Q: The target is the malonyl-S-ACP:biotin-protein carboxyltransferase MADC from Malonomonas rubra.

Target sequence: AKWTELQDKSFLEATARERAVGIVDEGTFTEFCGPFDKIYSPHLPLMGEAIEYDDGLVAGVGKIGKKPIFVISQEGRFIGGSIGEVSGAKMVKTIQLASDLYEEMVSEKPDLPEEMRPAVVISFETGGVRLHEANAGLLAHAEVMDQIQNCRGRVPIISLIGSRVGCFGGMGFVAAATDVIIMSQFGRLGLTGPEVIEQEMGKDEFDASDRALVYRTTGGKHKYIIGDCNYLAADSIRSFRETTTAVLQKPMEEIETFRRIGSMEKIKEQIELVKLSVSLKPKDSMDVWAHAGNENPESLINMTLDEFLAQAKRLKA

Starting nanobody: EVQLVESGGGVVQPGRSLRLSCAASGFTFSSYYMHWVRQAPGKGLEWIGYIYHSGRTFYNPSLKSLVTISRDDSTNTLYLQMNSLRAEDTAIYYCAKGTPLYEALTKGLSFDYWGKGTLVTVSS

Here is the predicted structure of the unmutated complex.
């Protein structure tokens, strides 16, 4: 489909490739190690020998304006978006290439303009690790987290969650570790918060095991109100692209303030939000929304995105 | 103008080691990743590997255990250490200046500037 037609396509229903191509500027997307690159890939020397085929994960680079955008886009229609050895390696190496490009650019120009700073965009669609490659998939999660940490302060990483499968399993922790999370109301984000907080703070400060049930509410409106995501977008590639573009126009130091994990102060804030949410003993998300200050929380369910963003009150620690 | 001058080649016995050098001038050496490439008699070019300004290296998998690339930004010099040389390592060895990484990622690997090469002959 033409790039302009992709802009109106539902993000929920799009393929991983359509999401990747549509997020960056028209004609700028170069896919790494696609389905037909097995024998000759112009990227193989840069990606490494192990990344010889697609494995259900679209990776590449494009641009938004002058900014290089490294895109990682999971395909839930391929083995549920599960992470295997090859797809894990593609993800790790793509993030590594973004930091490599940043290093090259600043070595040439130490005062690199923000408009030229490389960024990573990850469109999640996964239920977790691939069963028959589980060890490789778990190793890939650790390696991805290492690369995210390596990018902090240098290369912003934006999570997009609006796909049909959602973002579940260990990839919920990965998304929480990125700088900014953009969801649609149809996006589903699984495990974030308590187990990541427990890892950072130690079990004695917070036992997340039973209270994780509160965080099983996965939808974008709820996640926005409790602060697990930073932005909501409408269910279109255009809306995710516009929101991503707006975020990436901000200076890196402002982008870092959105990160859910990465400072003791943010961790304490999340713990207080979790404690608050649990103390309400809520039957569903409506009780939490009411506590955030929304006098008629049921009305938020049917609001348009613009109405919701203008009226919804977010939970404060 | 960009200049790359390889040195250190010559005749060497199998099993020995050899270190090649590449003196660079005419550009900001520390800003660019650099390549080593070789061409055996009667064969096409074979990419050996590259090194980023940070020191991180990537190698042709078939050669990974045999070579080490390093750089010294204070002397604008690129190095190739080759160990346990075999007759099949006989080739002209070139250093090359890489294009900017974004261009390489979008258009494929390209070498804007090459040295004239240094011949390594592995012979008993």
């Amino acid at each position: 489909a033409k790039w302009t037609e992709l802009q109106d396509k539902s993000f929920l229903e799009a393929t991983a490739r359509e999401r990747a191509v549509g997020i960056v500027d028209e004609g700028t997307f170069t896919e790494f190690c696609g389905p037909f690159d097995k024998i000759y890939s112009p990227h193989l020397p840069l990606m490494g020998e192990a990344i010889e085929y697609d494995d259900g994960l679209v990776a590449g680079v494009g641009k938004i304006g002058k900014k290089p955008i490294f895109v990682i886009s999971q395909e839930g229609r391929f083995i549920g978006g599960s992470i295997g050895e090859v797809s894990g390696a593609k993800m790790v190496k793509t993030i590594q290439l973004a930091s490599d490009l940043y290093e090259e650019m600043v070595s040439e120009k130490p005062d690199l303009p923000e408009e030229m700073r490389p960024a990573v965009v990850i469109s999640f669609e996964t239920g977790g690790v691939r069963l028959h490659e589980a060890n490789a998939g778990l190793l890939a999660h650790a390696e991805v987290m290492d690369q995210i940490q390596n990018c902090r302060g240098r290369v912003p990483i934006i999570s997009l969650i609006g796909s049909r499968v959602g973002c579940f399993g260990g990839m919920g922790f990965v998304a929480a570790a990125t700088d900014v999370i953009i969801m649609s109301q149809f996006g589903r984000l699984g495990l974030t918060g308590p187990e990541v907080i427990e890892q950072e703070m130690g079990k004695d400060e917070f036992d997340a095991s039973d209270r994780a049930l509160v965080y099983r509410t996965t939808g974008g409106k709820h996640k926005y109100i409790i602060g697990d995501c930073n932005y909501l977008a409408a269910d279109s590639i255009r809306s995710f692209r516009e929101t991503t573009t707006a975020v990436l126009q901000k200076p890196m130091e402002e982008i870092e303030t959105f990160r859910r994990i990465g400072s003791m102060e943010k961790i304490k804030e999340q713990i207080e939000l979790v404690k608050l949410s649990v103390s309400l003993k809520p039957k569903d998300s409506m009780d939490v929304w009411a506590h955030a200050g929304n006098e008629n929380p049921e009305s938020l369910i049917n609001m348009t995105l613009d109405e919701f963003l203008a009226q919804a009150k977010r939970l404060k620690a | 103008e960009v200049q790359l001058v390889e040195s250190g080649g010559g005749v060497v016995q199998p099993g020995r080691s050899l270190r090649l050098s590449c003196a660079a001038s005419g550009f900001t050496f520390s800003s660019y990743y650099m390549h080593w490439v070789r061409q055996a008699p009667g064969k096409g070019l074979e990419w050996i590997g590259y090194i980023y300004h940070s020191g991180r290296t990537f190698y042709n998998p078939s050669l990974k255990s045999l070579v080490t690339i390093s750089r010294d930004d204070s002397t604008n010099t690129l190095y190739l250490q080759m160990n346990s040389l075999r007759a099949e390592d006989t080739a002209i060895y070139y250093c090359a200046k890489g294009t900017p990484l974004y261009e390489a990622l979008t258009k494929g690997l390209s070498f804007d500037y090459w040295g004239k090469g240094t011949l390594v002959t592995v012979s008993s």

A: Every structure described here, and every gain, loss or lack of change, is a computed estimate rather than a measurement.

Q: What happens with Glu103Ala and Leu109Arg, both in the binder's CDR3?

A: The pair is predicted to be harmless but no help, so the starting nanobody remains the working design. Binder position 103 has no stable contact as either glutamate or alanine. Leu109 rests against target Pro45 and Leu46, a nonpolar contact that the charged arginine gives up, and binder Leu105 also loses target Leu97. The contacts don't explain why these losses cost nothing overall.

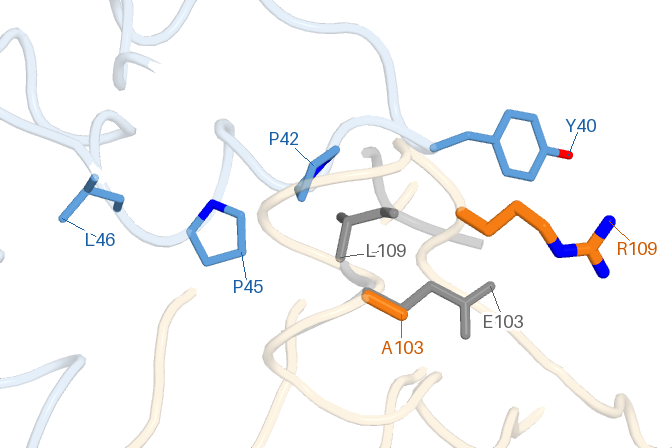
Leu109Arg and Glu103Ala with target Tyr40, Pro42, Pro45 and Leu46, showing old side chains in gray, new ones in orange and target residues in blue. In every panel, a dashed line is a polar contact in that particular model; the text goes by what most predictions agree on, which may be fewer bonds.

Q: And if Leu109Arg comes with Lys97Thr, at the base of CDR3?

A: Predicted affinity falls sharply, and neither swap is kept. The variant cannot be placed reliably on the target. Binder Lys97 has no lasting target contact to lose, so it may instead support the loop's shape, though its effect isn't isolated.

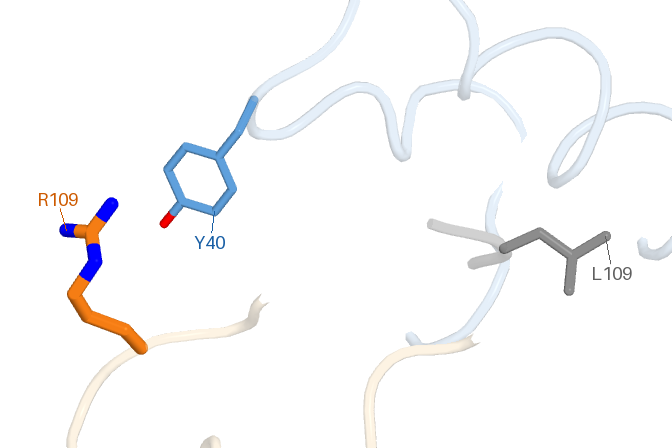
Leu109Arg with target Tyr40, the old binder overlaid on the new pose.

Q: What about Leu109Arg with Tyr33Trp in CDR1?

A: This variant scores above the working design and replaces it. Binder Tyr33 only grazes target Glu104, whereas the larger, more hydrophobic tryptophan lies against target Leu46. Arg109 leaves target Pro45 and Leu46 and just brushes Tyr40 and Pro42, while binder Ser31 gains a hydrogen bond to target Ser107. Tryptophan may cover nonpolar surface that Leu109 vacates, but the gain belongs to the pair.

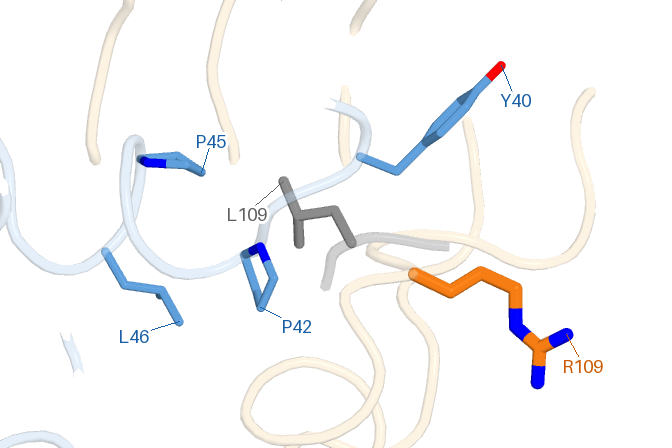
Leu109Arg with target Tyr40, Pro42, Pro45 and Leu46.

Q: Suppose the neighboring CDR1 aromatics trade places, with Tyr32Trp and Trp33Tyr?

A: The predicted effect is negative, so the working design stands. Binder Trp32 keeps the old tyrosine's contact with target Glu108 and adds Glu104, but position 33 exchanges its packing against target Leu46 for a faint touch on Glu104. The binder also shifts, and its Ser31 loses the hydrogen bond to target Ser107. Those losses plausibly outweigh the extra ring surface against acidic side chains.

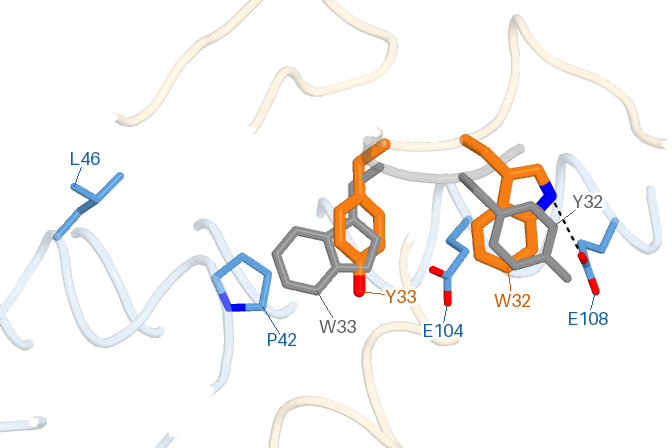
Tyr32Trp and Trp33Tyr with target Pro42, Leu46, Glu104 and Glu108.

Q: How does Trp33His do alone?

A: It is predicted to be harmful, and tryptophan stays. The smaller, more polar histidine makes no persistent contact with the target, so the lost packing against target Leu46 is the likely cost.

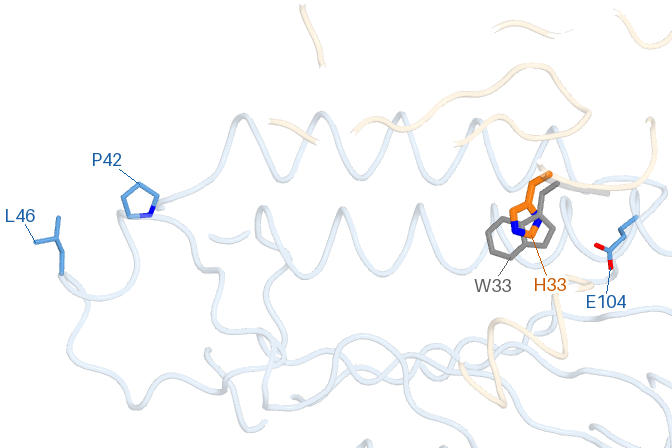
Trp33His with target Pro42, Leu46 and Glu104.

Q: And Trp33Tyr together with Arg56Lys in CDR2?

A: That variant scores below the working design and is dropped. Here Tyr33 still reaches target Leu46, but Lys56 merely skims target Gln96, where arginine forms a salt bridge with target Asp100. Binder Tyr32 also loses target Glu108, although framework Pro61 gains target Glu49. Lysine keeps the charge but lacks arginine's reach and broad hydrogen-bonding tip, which may account for part of the decline.

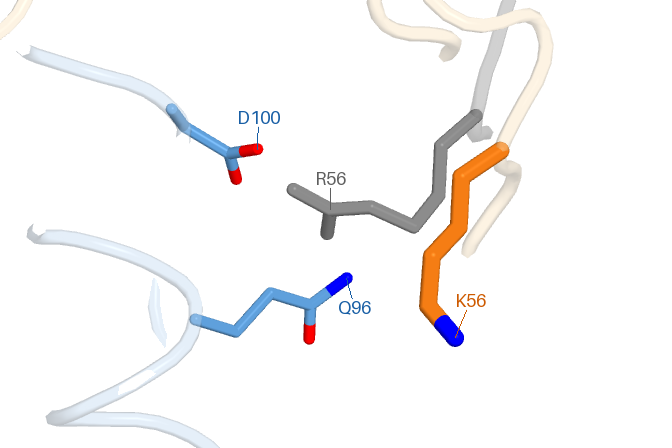
Arg56Lys with target Gln96 and Asp100.

Q: What if Trp33Tyr is paired with Phe27Tyr, also in CDR1?

A: Predicted affinity rises, and both swaps enter the working design alongside Arg109. Position 33 gives up target Leu46, and the tyrosine hydrogen-bonds to target Asp100. Further hydrogen bonds link binder Tyr32 to target Glu108, binder Tyr52 to the backbone of target Asp100, and binder His53 to target Glu103. Such donors suit this acidic helix and may explain the gain. Position 27 holds no steady contact with either ring, so it is unclear why Tyr33 behaves differently in this combination.

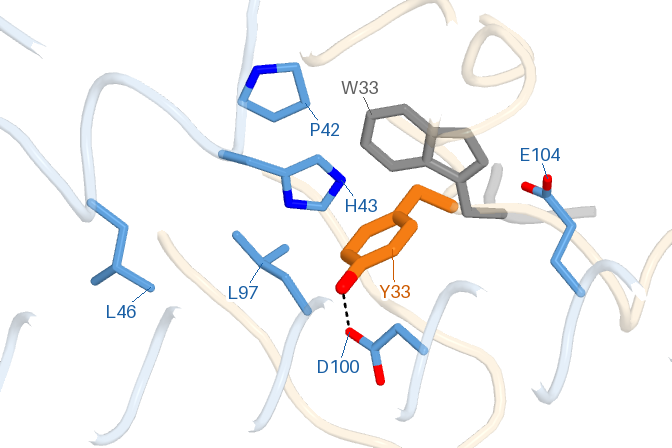
Trp33Tyr with target Pro42, His43, Leu46, Leu97, Asp100 and Glu104.

Q: What comes of a swap in each CDR: Tyr27Phe, His53Gln and Gly98Ser?

A: The predicted effect is strongly negative, and none is carried forward. No dependable binding arrangement emerges. Of the replaced residues, only His53 has a stable target contact, its hydrogen bond to target Glu103. Disturbing that could matter, but the three swaps cannot be separated.

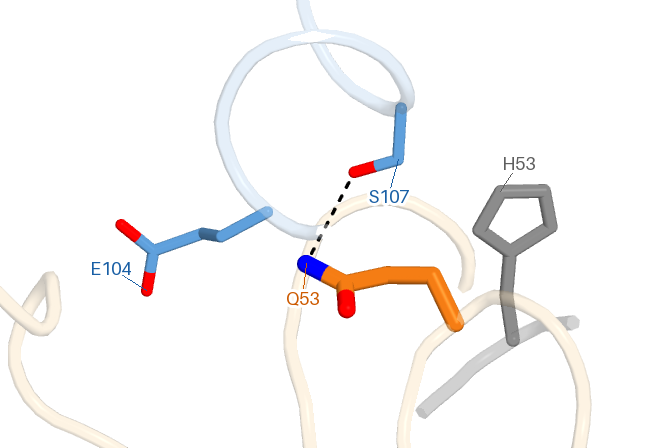
His53Gln with target Glu104 and Ser107, the old binder superimposed on the new pose.

Q: How about Tyr27Phe with Thr106Gln in CDR3?

A: This scores far below the working design, which stays as it is. The variant's position on the target is uncertain. Binder Thr106 only lightly touches target Thr30 and Val61, and Tyr27 has no regular partner there, so the old contacts hardly explain so large a drop. The longer glutamine might fit poorly, but that is a guess.

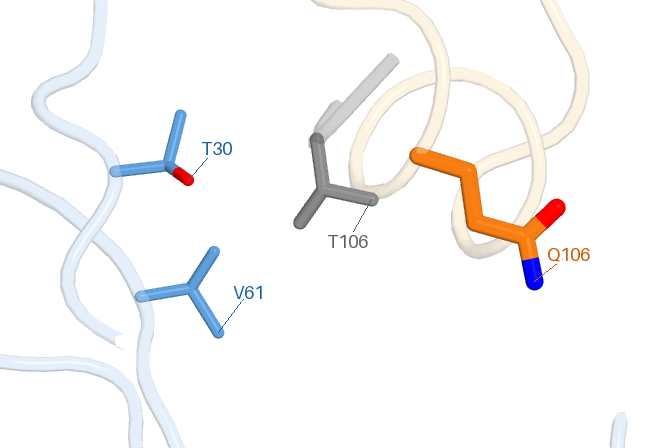
Thr106Gln with target Thr30 and Val61.

Q: What does Gly98His in CDR3 do by itself?

A: It is predicted to be very harmful and is not adopted. Gly98 makes no sustained target contact, yet with histidine the binder has no convincing placement. Glycine allows tight spacing and unusual backbone angles, so a bulky ring may disturb the loop, at least in this sequence background.

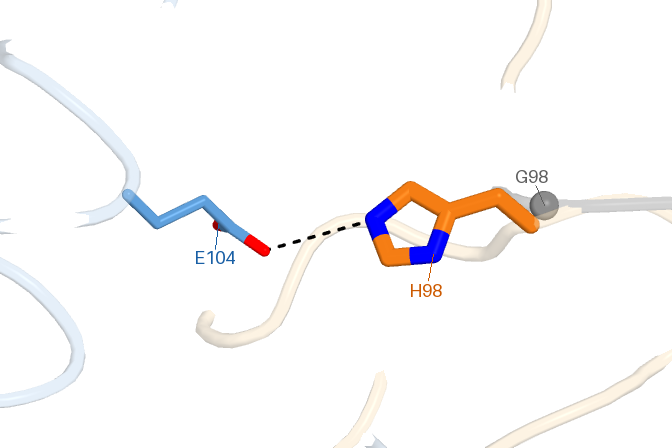
Gly98His with target Glu104, the old binder overlaid on the new pose.

Q: What about Thr28Arg in CDR1, Phe58Glu in CDR2, and Gly98His and Ser110Ala in CDR3?

A: Together they are predicted to be helpful, and all four join the working design. Binder Thr28 only grazes target Ser107 and Glu108, whereas arginine hydrogen-bonds to the Ser107 backbone, lies along Glu108 and forms a salt bridge with it. Binder position 58 trades packing against target Glu49 for a faint touch on Lys93. Ala110 loses serine's slight contact with target Pro42, and His98, like glycine, has no stable partner.

A long, positive side chain beside the acidic helix is an appealing explanation, but no variant isolates it. The contacts also don't show why His98, so damaging alone, is tolerated here.

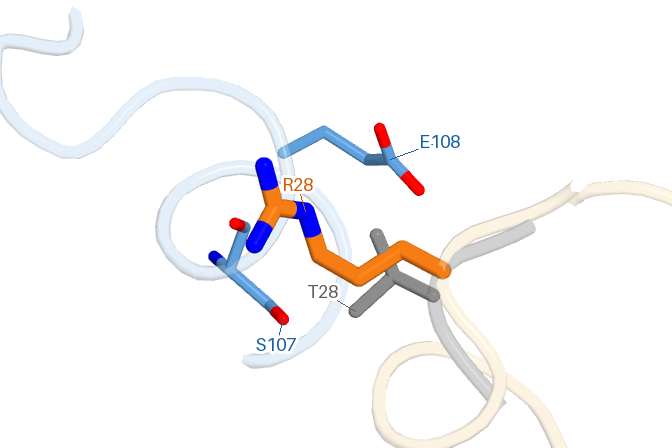
Thr28Arg with target Ser107 and Glu108.

Q: What is the effect of Tyr27Phe on its own?

A: Predicted affinity is about unchanged, and the working design keeps Tyr27. Neither ring engages the target steadily, so the hydroxyl appears dispensable here. That hints that the accompanying swaps drive the earlier drops involving Tyr27Phe, although the background has since changed.

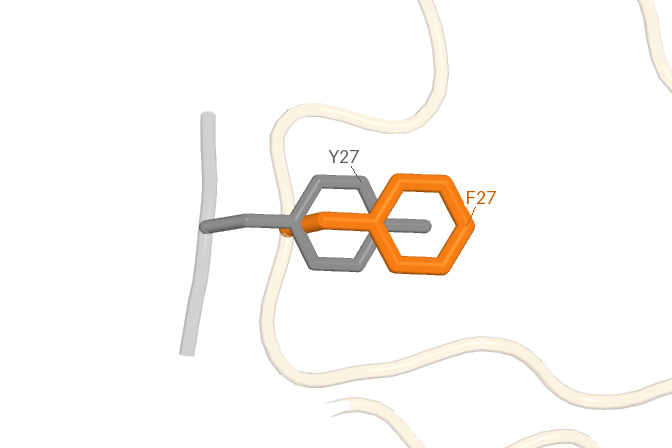
Tyr27Phe, with no target residue near enough to be drawn.

Q: And Pro100Ser with Leu101Tyr, in CDR3?

A: Predicted affinity falls steeply, and both are discarded. In the working design, Pro100 just brushes target Glu104, while binder Leu101 nestles against target Leu97, Asp100 and Leu101 and makes a backbone hydrogen bond to Glu104. The variant has no trustworthy pose. Tyrosine may be too bulky for that spot, and losing proline may loosen the loop.

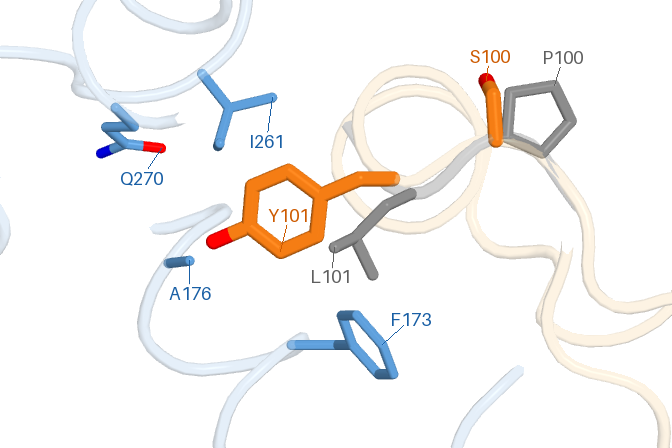
Leu101Tyr and Pro100Ser with target Phe173, Ala176, Ile261 and Gln270, the old binder superimposed on the new pose.

Q: What if Leu101Tyr comes with its neighbor Tyr102His?

A: The predicted effect is again strongly negative, leaving the working design unchanged. Binder Tyr102 normally sits against target Val61, Lys63, Pro68 and Leu101, a largely nonpolar surface that histidine would probably cover less well. No reliable complex is predicted to show the new contacts. Leu101Tyr is common to both steep drops, which makes it suspect, but it never appears alone.

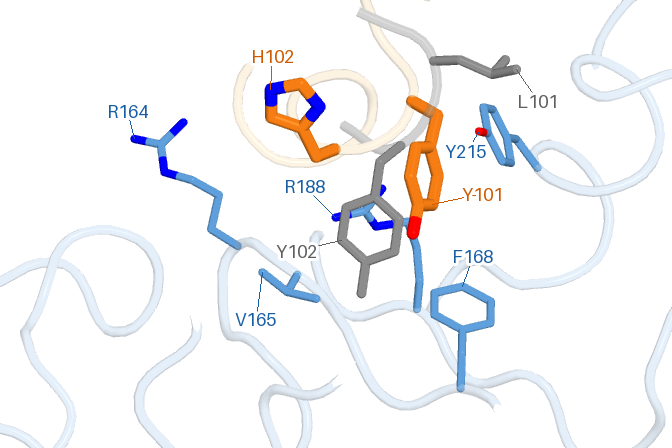
Leu101Tyr and Tyr102His with target Arg164, Val165, Phe168, Arg188 and Tyr215, the old binder overlaid on the new pose.

Q: Which design is best overall?

A: The working design that carries Phe27Tyr, Thr28Arg, Phe58Glu, Gly98His, Leu109Arg and Ser110Ala, with position 33 back at its original tyrosine. It scores far above the start, and its interface is predicted with moderate confidence.

Final sequence: EVQLVESGGGVVQPGRSLRLSCAASGYRFSSYYMHWVRQAPGKGLEWIGYIYHSGRTEYNPSLKSLVTISRDDSTNTLYLQMNSLRAEDTAIYYCAKHTPLYEALTKGRAFDYWGKGTLVTVSS

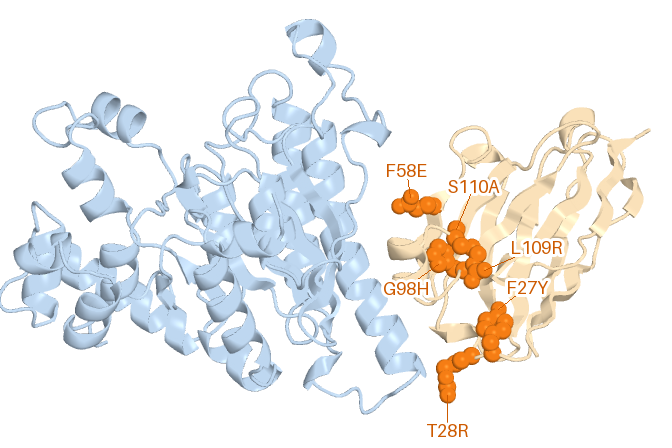
The whole final complex, with the target in pale blue, the binder in pale orange and side chains that differ from the start as orange spheres.

Q: So what does this target want from a binder?

A: The predictions favor hydrogen-bond donors and positive charges along the target's acidic helix. Binder Arg28 and Arg56 form salt bridges with target Glu108 and Asp100, respectively. Between them, binder Ser31, Tyr32, Tyr33, Tyr52 and His53 supply hydrogen bonds to target Asp100, Glu103, Ser107 and Glu108. Position 33 suits a large aromatic, with tyrosine or tryptophan preferred according to context.

They also favor keeping CDR3's hydrophobic contacts: binder Leu101 against target Leu97 and Leu101, binder Tyr102 against target Val61 and Pro68, and binder Leu105 against target Phe32 and Phe70.

They argue against histidine at binder position 33 and, less directly because the swaps come in combinations, against Trp32, Gln53, Lys56, Thr97, Gln106 and changes at positions 100 to 102. Even residues without target contacts need care: His98 is predicted to be very harmful alone, yet it belongs to the best combination.